# Fitting a nanobody to a Panacea domain protein

Our target is an antitoxin SocA-like Panacea domain-containing protein from Eubacteriales, possibly just one domain of it.

Target: MAVSIFDVANYFLSKIDFGSGGSITPLKLQKLTYYAQAWYLVFYDRPLFGEHFEAWAHGPANPELFRLYKGYGWRSIEPLDDFCPNMFSDEQIEHLDEVWEAYGMYDGKYLENLTHQEDPWLEARGGCRAGDICDNIITQDSMKRYYSKVLQESNAQ

Starting nanobody: QVQLQESGGGLVQAGGSLRLSCAASGSGEPLLAMGWYRQAPGKQRELVAVILLKAISYADSVKGRFTISRDNAKNTVYLQMDSLRPEDTAVYYCNAKNYGRNSAEYWGQGTQVTVSS

This is the structural model for those sequences.
């Protein structure tokens, strides 16, 4: 079953919990969906969703997801209390929960800085200077290659 | 500043079990990979088990006997050690890593595991 980046974003917005300190800004939402796709490519050898990421100054971003949430600016997006995750398989839910557990406690600026240190964003920036507007696509092959290397270097399988 | 604290080591008879725990504190960054290494007297430190997301690896000498698990809510990694043998005697160290240009690796102080015949 093909899901969309918007389904994944709604899933993460449904995970917000007062006791965990979880809040999600538009910047953070972009990074969570990015890492969900990146690690899905590594573990399942296929994309989780078909939408692409571009190498924006603030890290990987999907333009349509940006347009949907741009009204929030840098503020936290309201939790999504009534989301039904029936478009996801059990395998996909497990994956998204693992991504949430690994990245969800960190704010968007921290996650942005992390992506700035990683090859998929760096390679896609190409000749774009730091801070330049850049809409070069971060390819699935670049993401799979880099995060597969991270997995291999960790010695986990 | 990340600190790793091991617990659960001790003395046990061959065939017995122990569970090691390692709690991470002070982290402002994702600890993407966590794991256990061990060092016997006069030997080099060797990998025992490592976990990154759903991916897990074990040293061949411990497969089927040891189980690594992780509780991200507690920022804690565990090593369940069953069917212990005298050759498992070592200091066991917790390890954690992140990745990227500013990658960092962290080590615990170690906990002694002694398996008697």

Numbering runs sequentially along each chain, without an antibody scheme. The structures are models, and every binding effect is predicted from them rather than measured.

The nanobody starts against a largely helical surface. In CDR1, Pro30 and Leu32 meet the target's Tyr106 and Tyr103. CDR2 covers the target's Trp39, Phe43, Tyr44, Glu98 and C-terminal tail. In CDR3, Tyr99 rests on the target's Val150 and Ser154, and Arg101 on its Gln117 and Leu122.

Every mutation is in the binder, and each mutant is built on and compared with the baseline, the best design so far.

## 1. Gly28Arg

Q: After Gly28Arg in CDR1, does the binder bind more or less avidly?

A: Apparently neither; predicted binding looks unchanged. Glycine only grazes the target's Tyr106 and Tyr110. Arginine rests against Tyr106, but to no evident benefit, so Gly28 stays.

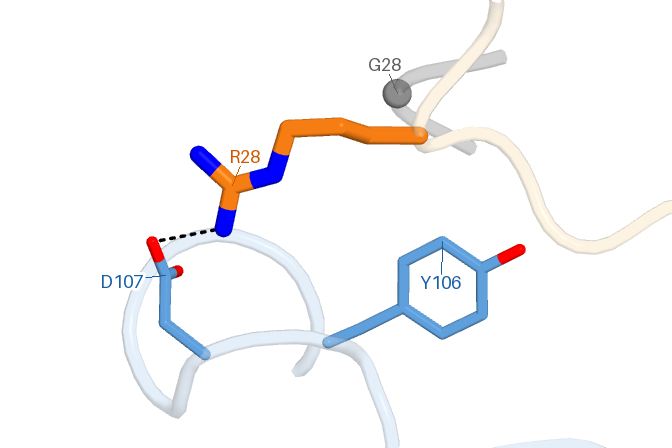
Gly28Arg beside the target's Tyr106 and Asp107, with the old side chain gray, the new one orange and target residues blue. Each close-up shows one of several predicted models, with close polar atoms joined by dashes; only those that persist from model to model count as bonds in the text.

## 2. Ser57Thr

Q: What's Ser57Thr in CDR2 likely to do to binding?

A: Likely diminish it, by prediction. Serine hydrogen-bonds to the target's backbone at Asn155 and Gln157, while threonine bonds and packs only with Asn155. The binder's Tyr37 gains a bond to the target's Ala156, but its Val50 and Ala55 lose packing on the tail. The branched side chain may seat that tail less well.

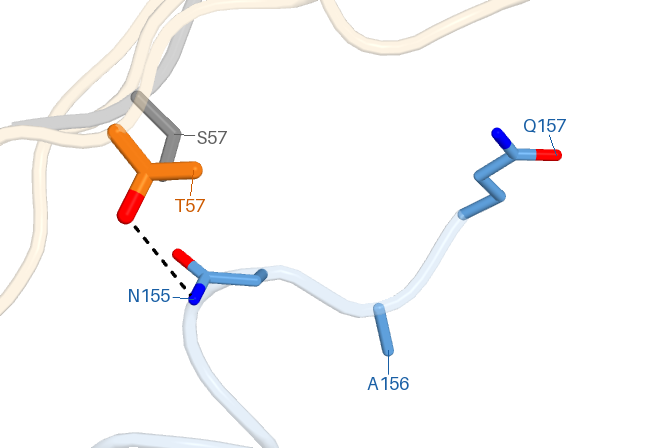
Ser57Thr with the target's Asn155, Ala156 and Gln157.

## 3. Gly100Arg and Arg101Leu

Q: Should we consider Gly100Arg with Arg101Leu, both in CDR3, a downgrade from the baseline?

A: Yes, a predicted downgrade. Arg100 lies against the target's Leu114 and Gln117, where glycine hardly reached the surface. Position 101 leaves the target's Gln117 and Leu122 for Tyr146, Lys149, Val150 and Glu153. The rearranged loop presumably fits less well, though neither mutation can be blamed alone.

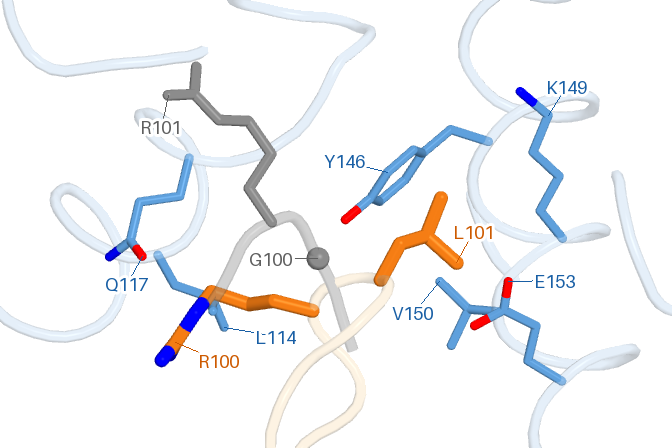
Gly100Arg and Arg101Leu near the target's Leu114, Gln117, Tyr146 and Val150, with the old binder laid onto the new pose.

## 4. Leu52Trp and Lys97Arg

Q: With Leu52Trp in CDR2 and Lys97Arg in CDR3, is binding more or less avid?

A: Far less avid, the prediction suggests. Leu52 nestles against the target's Trp39, Leu151 and Ser154, while Lys97 just brushes its Glu153. The mutant has no reliable modelled placement. Tryptophan may be too big for the leucine's spot, but the pair doesn't isolate that.

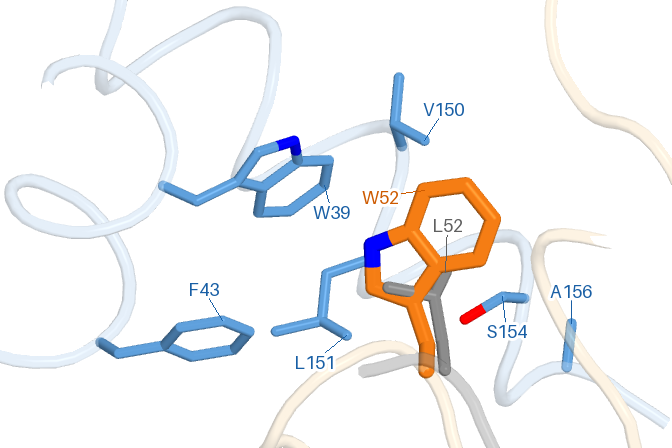
Leu52Trp with the target's Trp39, Phe43, Val150 and Leu151.

## 5. Tyr99Phe

Q: What's Tyr99Phe in CDR3 likely to do?

A: Likely enhance predicted binding. The ring keeps the target's Val150 and Ser154 and adds Glu153. Only a hydroxyl is removed, which suggests this helix face prefers a nonpolar ring. Phe99 enters the baseline.

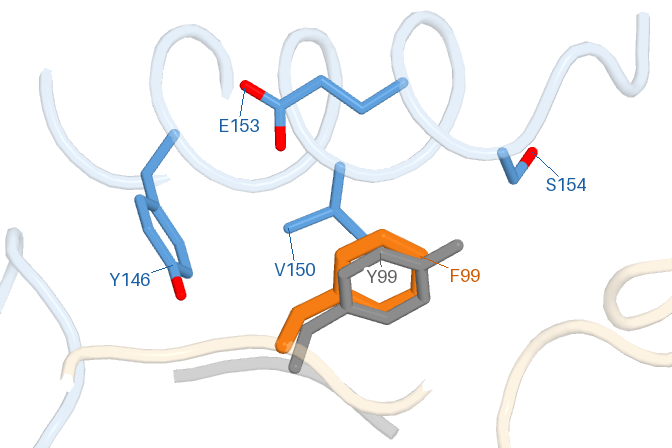
Tyr99Phe with the target's Tyr146, Val150, Glu153 and Ser154.

## 6. Glu29Met and Pro30Phe

Q: Is Glu29Met with Pro30Phe, both in CDR1, a downgrade?

A: No, a predicted upgrade, and both join the baseline. Glu29 packs on the target's Tyr110 and bonds to it through its own backbone; Met29 makes only glancing contact. Phe30 now supplies a backbone bond to Tyr110, and covers the target's Tyr103, Tyr106, Tyr110 and Leu114, as proline does in the previous baseline.

An aromatic ring plausibly suits this tyrosine-rich patch, but the mutations share the credit. Contacts shift elsewhere too, including a new backbone bond from the binder's Asn102 to the target's Gln117.

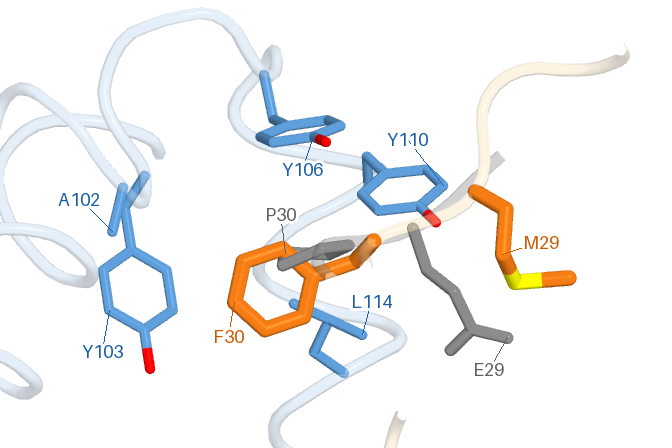
Glu29Met and Pro30Phe with the target's Tyr103, Tyr106, Tyr110 and Leu114.

## 7. Leu32Tyr and Lys54Gln

Q: After Leu32Tyr in CDR1 and Lys54Gln in CDR2, does the binder hold on more or less avidly?

A: Much less avidly, the models say. Leu32 now touches the target's Trp39, whereas tyrosine finds no lasting partner. Gln54 keeps lysine's packing on the target's Phe43 and Glu98 but loses the hydrogen bond to Tyr44 and the positive charge. CDR1 also loses its backbone bonds to the target's Tyr110. Either mutation could be responsible.

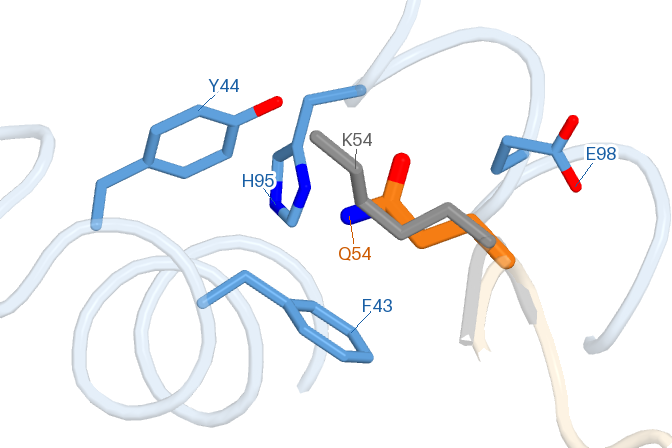
Lys54Gln with the target's Phe43, Tyr44, His95 and Glu98.

## 8. Ile56Thr

Q: What should we expect from Ile56Thr in CDR2?

A: Likely nothing; computed binding is about level. Neither residue holds a consistent contact with the target in this background, which would explain why added polarity matters little. Ile56 stays.

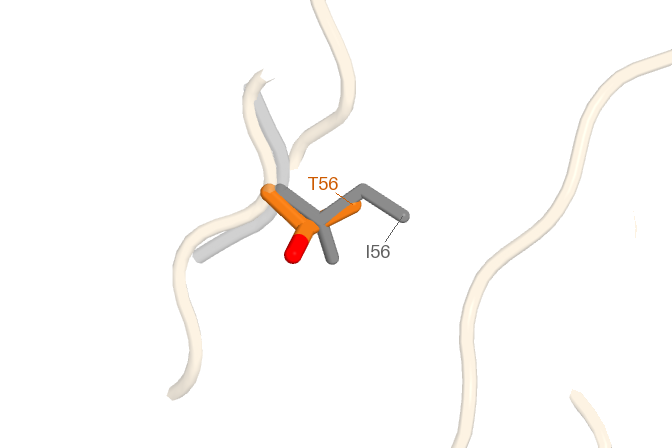
Ile56Thr, with no target residue close enough to draw.

## 9. Lys54Trp

Q: Does Lys54Trp count as a downgrade?

A: Yes, a large predicted one. Tryptophan keeps the target's Phe43 and Glu98 and spreads onto its Trp39, His95 and Val99. Yet the Tyr44 bond goes, as do backbone bonds from the binder's Gly28 and Asn102. Broader packing apparently cannot replace an amine that donates a hydrogen bond and sits near an acidic residue.

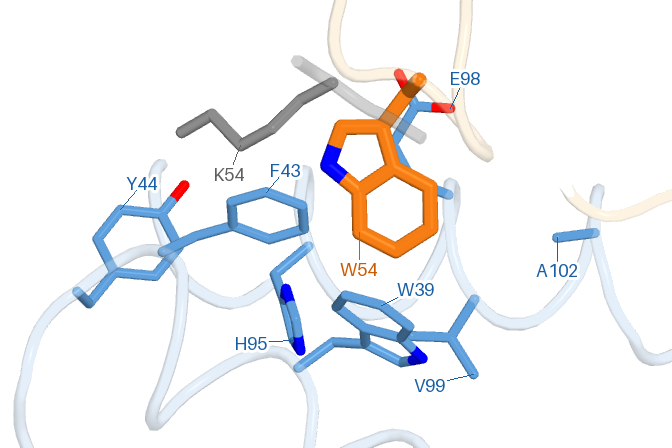
Lys54Trp with the target's Trp39, Phe43, Tyr44, His95 and Glu98.

## 10. Ser57Phe

Q: Does Ser57Phe make binding more or less avid?

A: Neither, as modelled. In this baseline serine scarcely reaches the target's Asn155. Phenylalanine lies against Asn155 and Leu151, but the contacts don't explain why that brings no gain. Ser57 is kept.

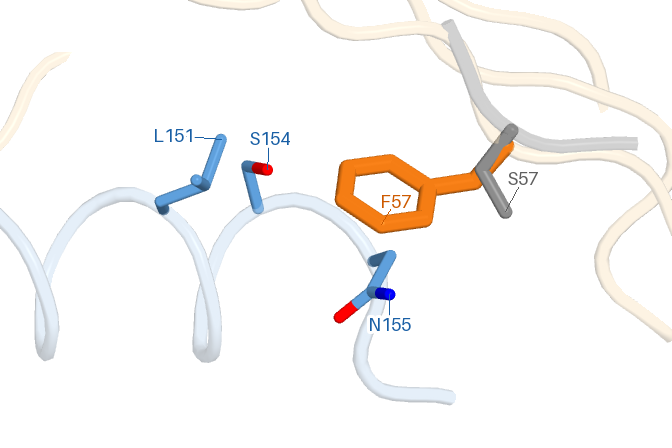
Ser57Phe with the target's Leu151, Ser154 and Asn155.

## 11. Phe30Val and Leu52Met

Q: What are Phe30Val and Leu52Met together likely to do?

A: Likely diminish predicted binding. Valine keeps the target's tyrosines but no longer reaches Leu114, and the binder's Gly28 loses its bond to the target's Tyr110. Methionine retains the target's Trp39 and Leu151 and adds Val150 and Ser154. A less well-filled tyrosine patch could be the cause, as could the more flexible methionine.

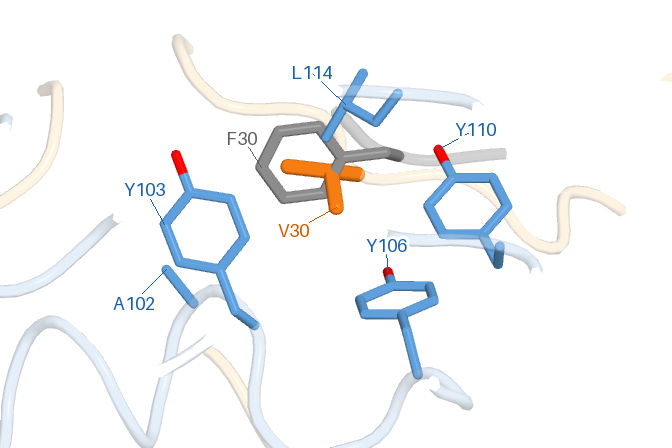
Phe30Val with the target's Tyr103, Tyr106, Tyr110 and Leu114.

## 12. Leu52Tyr

Q: Should Leu52Tyr be considered a downgrade?

A: Yes, a severe one by prediction. Leucine fits against the target's Trp39 and Leu151; with tyrosine, no trustworthy arrangement of the complex emerges. This mutation stands alone, and it supports the idea from Leu52Trp that the site cannot take a large aromatic ring.

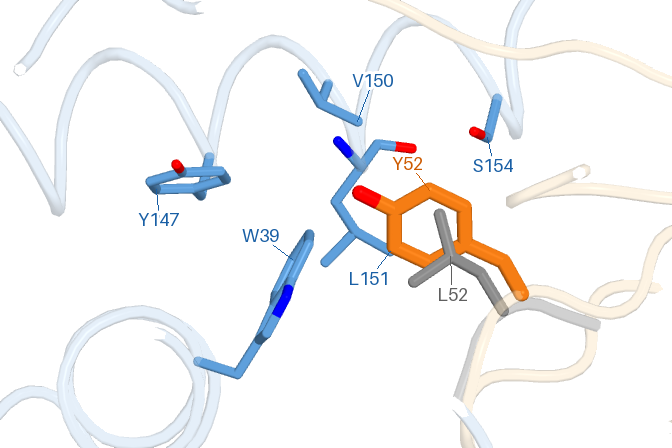
Leu52Tyr with the target's Trp39, Tyr147, Val150 and Leu151.

## 13. Val50Trp

Q: After Val50Trp in CDR2, is the target bound more or less avidly?

A: Less avidly, it seems from the model. Valine touches the target's Ser154 and Asn155. Tryptophan adds Leu151 and hydrogen bonds to Ser154, but the binder's Asn102 loses its bond to the target's Gln117. The bulk may shift the binder enough to outweigh the local gains.

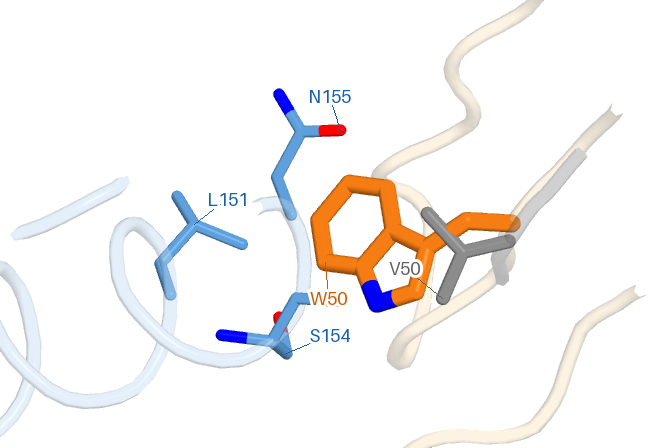
Val50Trp with the target's Leu151, Ser154 and Asn155.

## 14. Phe99Asn

Q: What's Phe99Asn likely to do to binding?

A: Likely weaken it, the computation says. Asparagine keeps the target's Val150 but gives up Glu153 and Ser154, while contacts along the tail reshuffle. Taken with Tyr99Phe, this points to a preference for a broad, nonpolar side chain here.

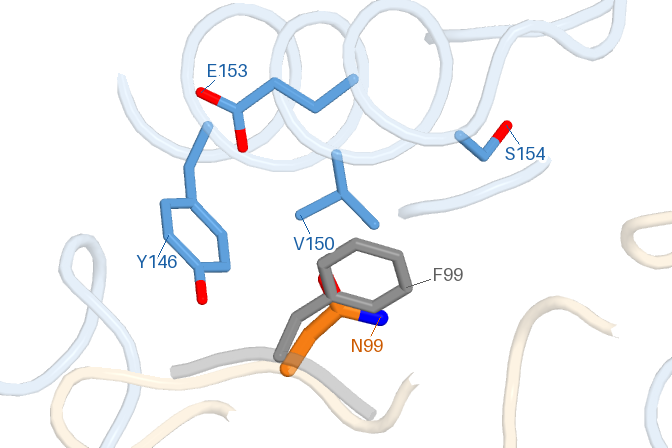
Phe99Asn with the target's Tyr146, Val150, Glu153 and Ser154.

## 15. Lys54Asp

Q: Is Lys54Asp a step down from the baseline?

A: Yes, a steep predicted drop. Lysine packs on the target's Phe43 and Glu98 and bonds to Tyr44; with aspartate, the model finds no dependable docking. A short, negative side chain would probably struggle to reach Tyr44 and be repelled by Glu98. Like glutamine and tryptophan, it lacks lysine's positive charge.

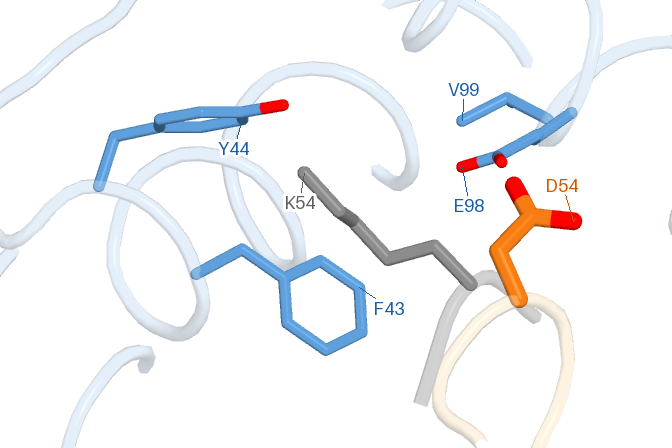
Lys54Asp near the target's Phe43, Tyr44 and Glu98, with the mutant laid onto the earlier design's pose.

## 16. Gly28Ser

Q: With Gly28Ser, is binding more or less avid?

A: Apparently neither; the prediction hardly moves. Glycine's backbone bond to the target's Tyr110 gives way to light contact with Tyr106 and Tyr110. As with arginine, the position seems tolerant, and Gly28 remains.

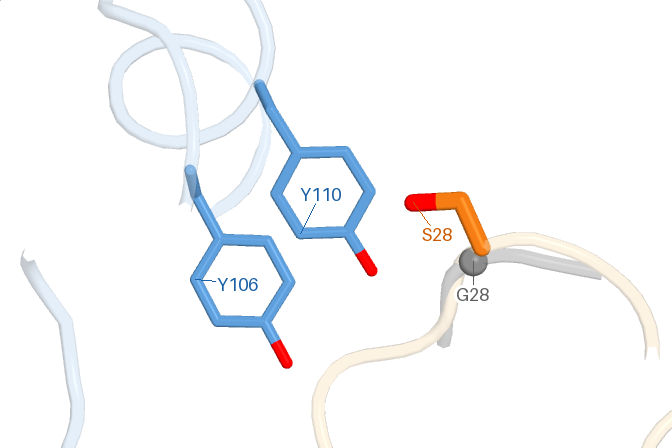
Gly28Ser with the target's Tyr106 and Tyr110.

## 17. Val50Phe

Q: What's the likely effect of Val50Phe?

A: Weaker predicted binding. Phenylalanine adds the target's Leu151 to valine's Ser154 and Asn155, and the binder's Ser57 gains a bond to Asn155. These gains don't explain the decline, but tryptophan's similar result suggests that a compact residue fits best.

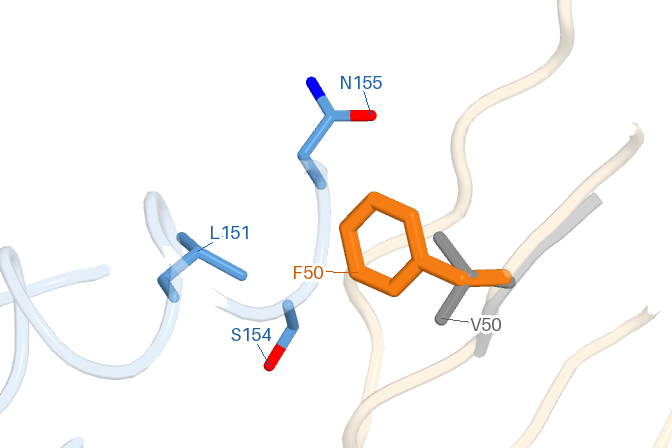
Val50Phe with the target's Leu151, Ser154 and Asn155.

## 18. Ser57Arg

Q: Should we call Ser57Arg a downgrade?

A: No, a predicted upgrade, and it is kept. Where serine skims the target's Asn155, arginine lies along Asn155 and Ala156. The binder's Val50 and Ala55 also settle onto Ala156, and its framework Asn72 bonds to the backbone of the target's Glu101. The binder's Tyr37 loses its Ala156 bond, and Val50 leaves the target's Ser154. A long, flexible side chain may follow the tail better than threonine or phenylalanine.

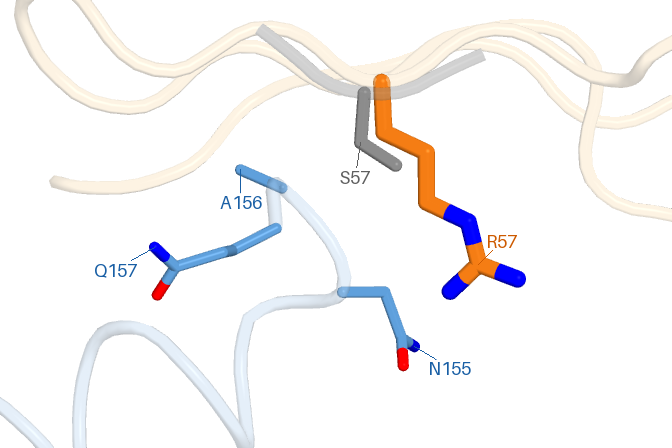
Ser57Arg with the target's Asn155, Ala156 and Gln157.

## What the target wants

The best design carries Glu29Met, Pro30Phe, Ser57Arg and Tyr99Phe. It is predicted to bind far better than the start, with a confidently modelled interface.

Final nanobody: QVQLQESGGGLVQAGGSLRLSCAASGSGMFLLAMGWYRQAPGKQRELVAVILLKAIRYADSVKGRFTISRDNAKNTVYLQMDSLRPEDTAVYYCNAKNFGRNSAEYWGQGTQVTVSS

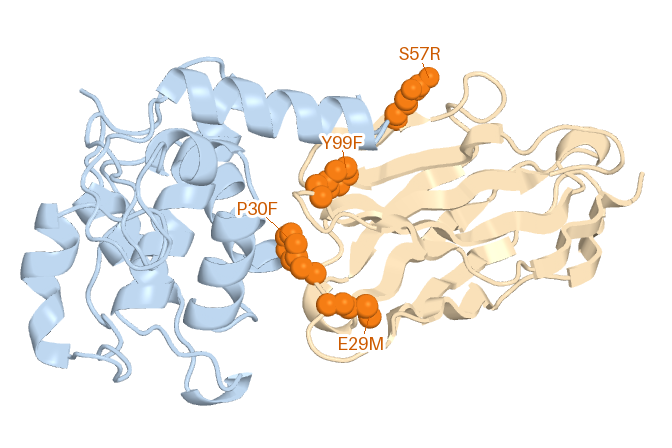
The final complex, target pale blue and binder pale orange, with side chains that differ from the start as orange spheres.

The predictions favor a CDR2 with lysine at 54, beside the target's Phe43, Tyr44 and Glu98, and leucine at 52, against its Trp39 and Leu151. Along the target's tail, they favor compact valine at binder position 50 and long arginine at 57.

On either side, they favor nonpolar rings: the binder's Phe99 on the target's Val150, Glu153 and Ser154, and its Phe30 in the patch of Tyr103, Tyr106, Tyr110 and Leu114. The evidence for Phe30 comes only from paired mutations, as does that for keeping Leu32, Gly100 and Arg101. Binder positions 28 and 56 look tolerant of the changes tried.

The predictions disfavor aromatic bulk at binder positions 50 and 52, threonine at 57, a small polar residue at 99 and, especially, the loss of Lys54. On this surface, a side chain that touches more of the target often brings no predicted gain.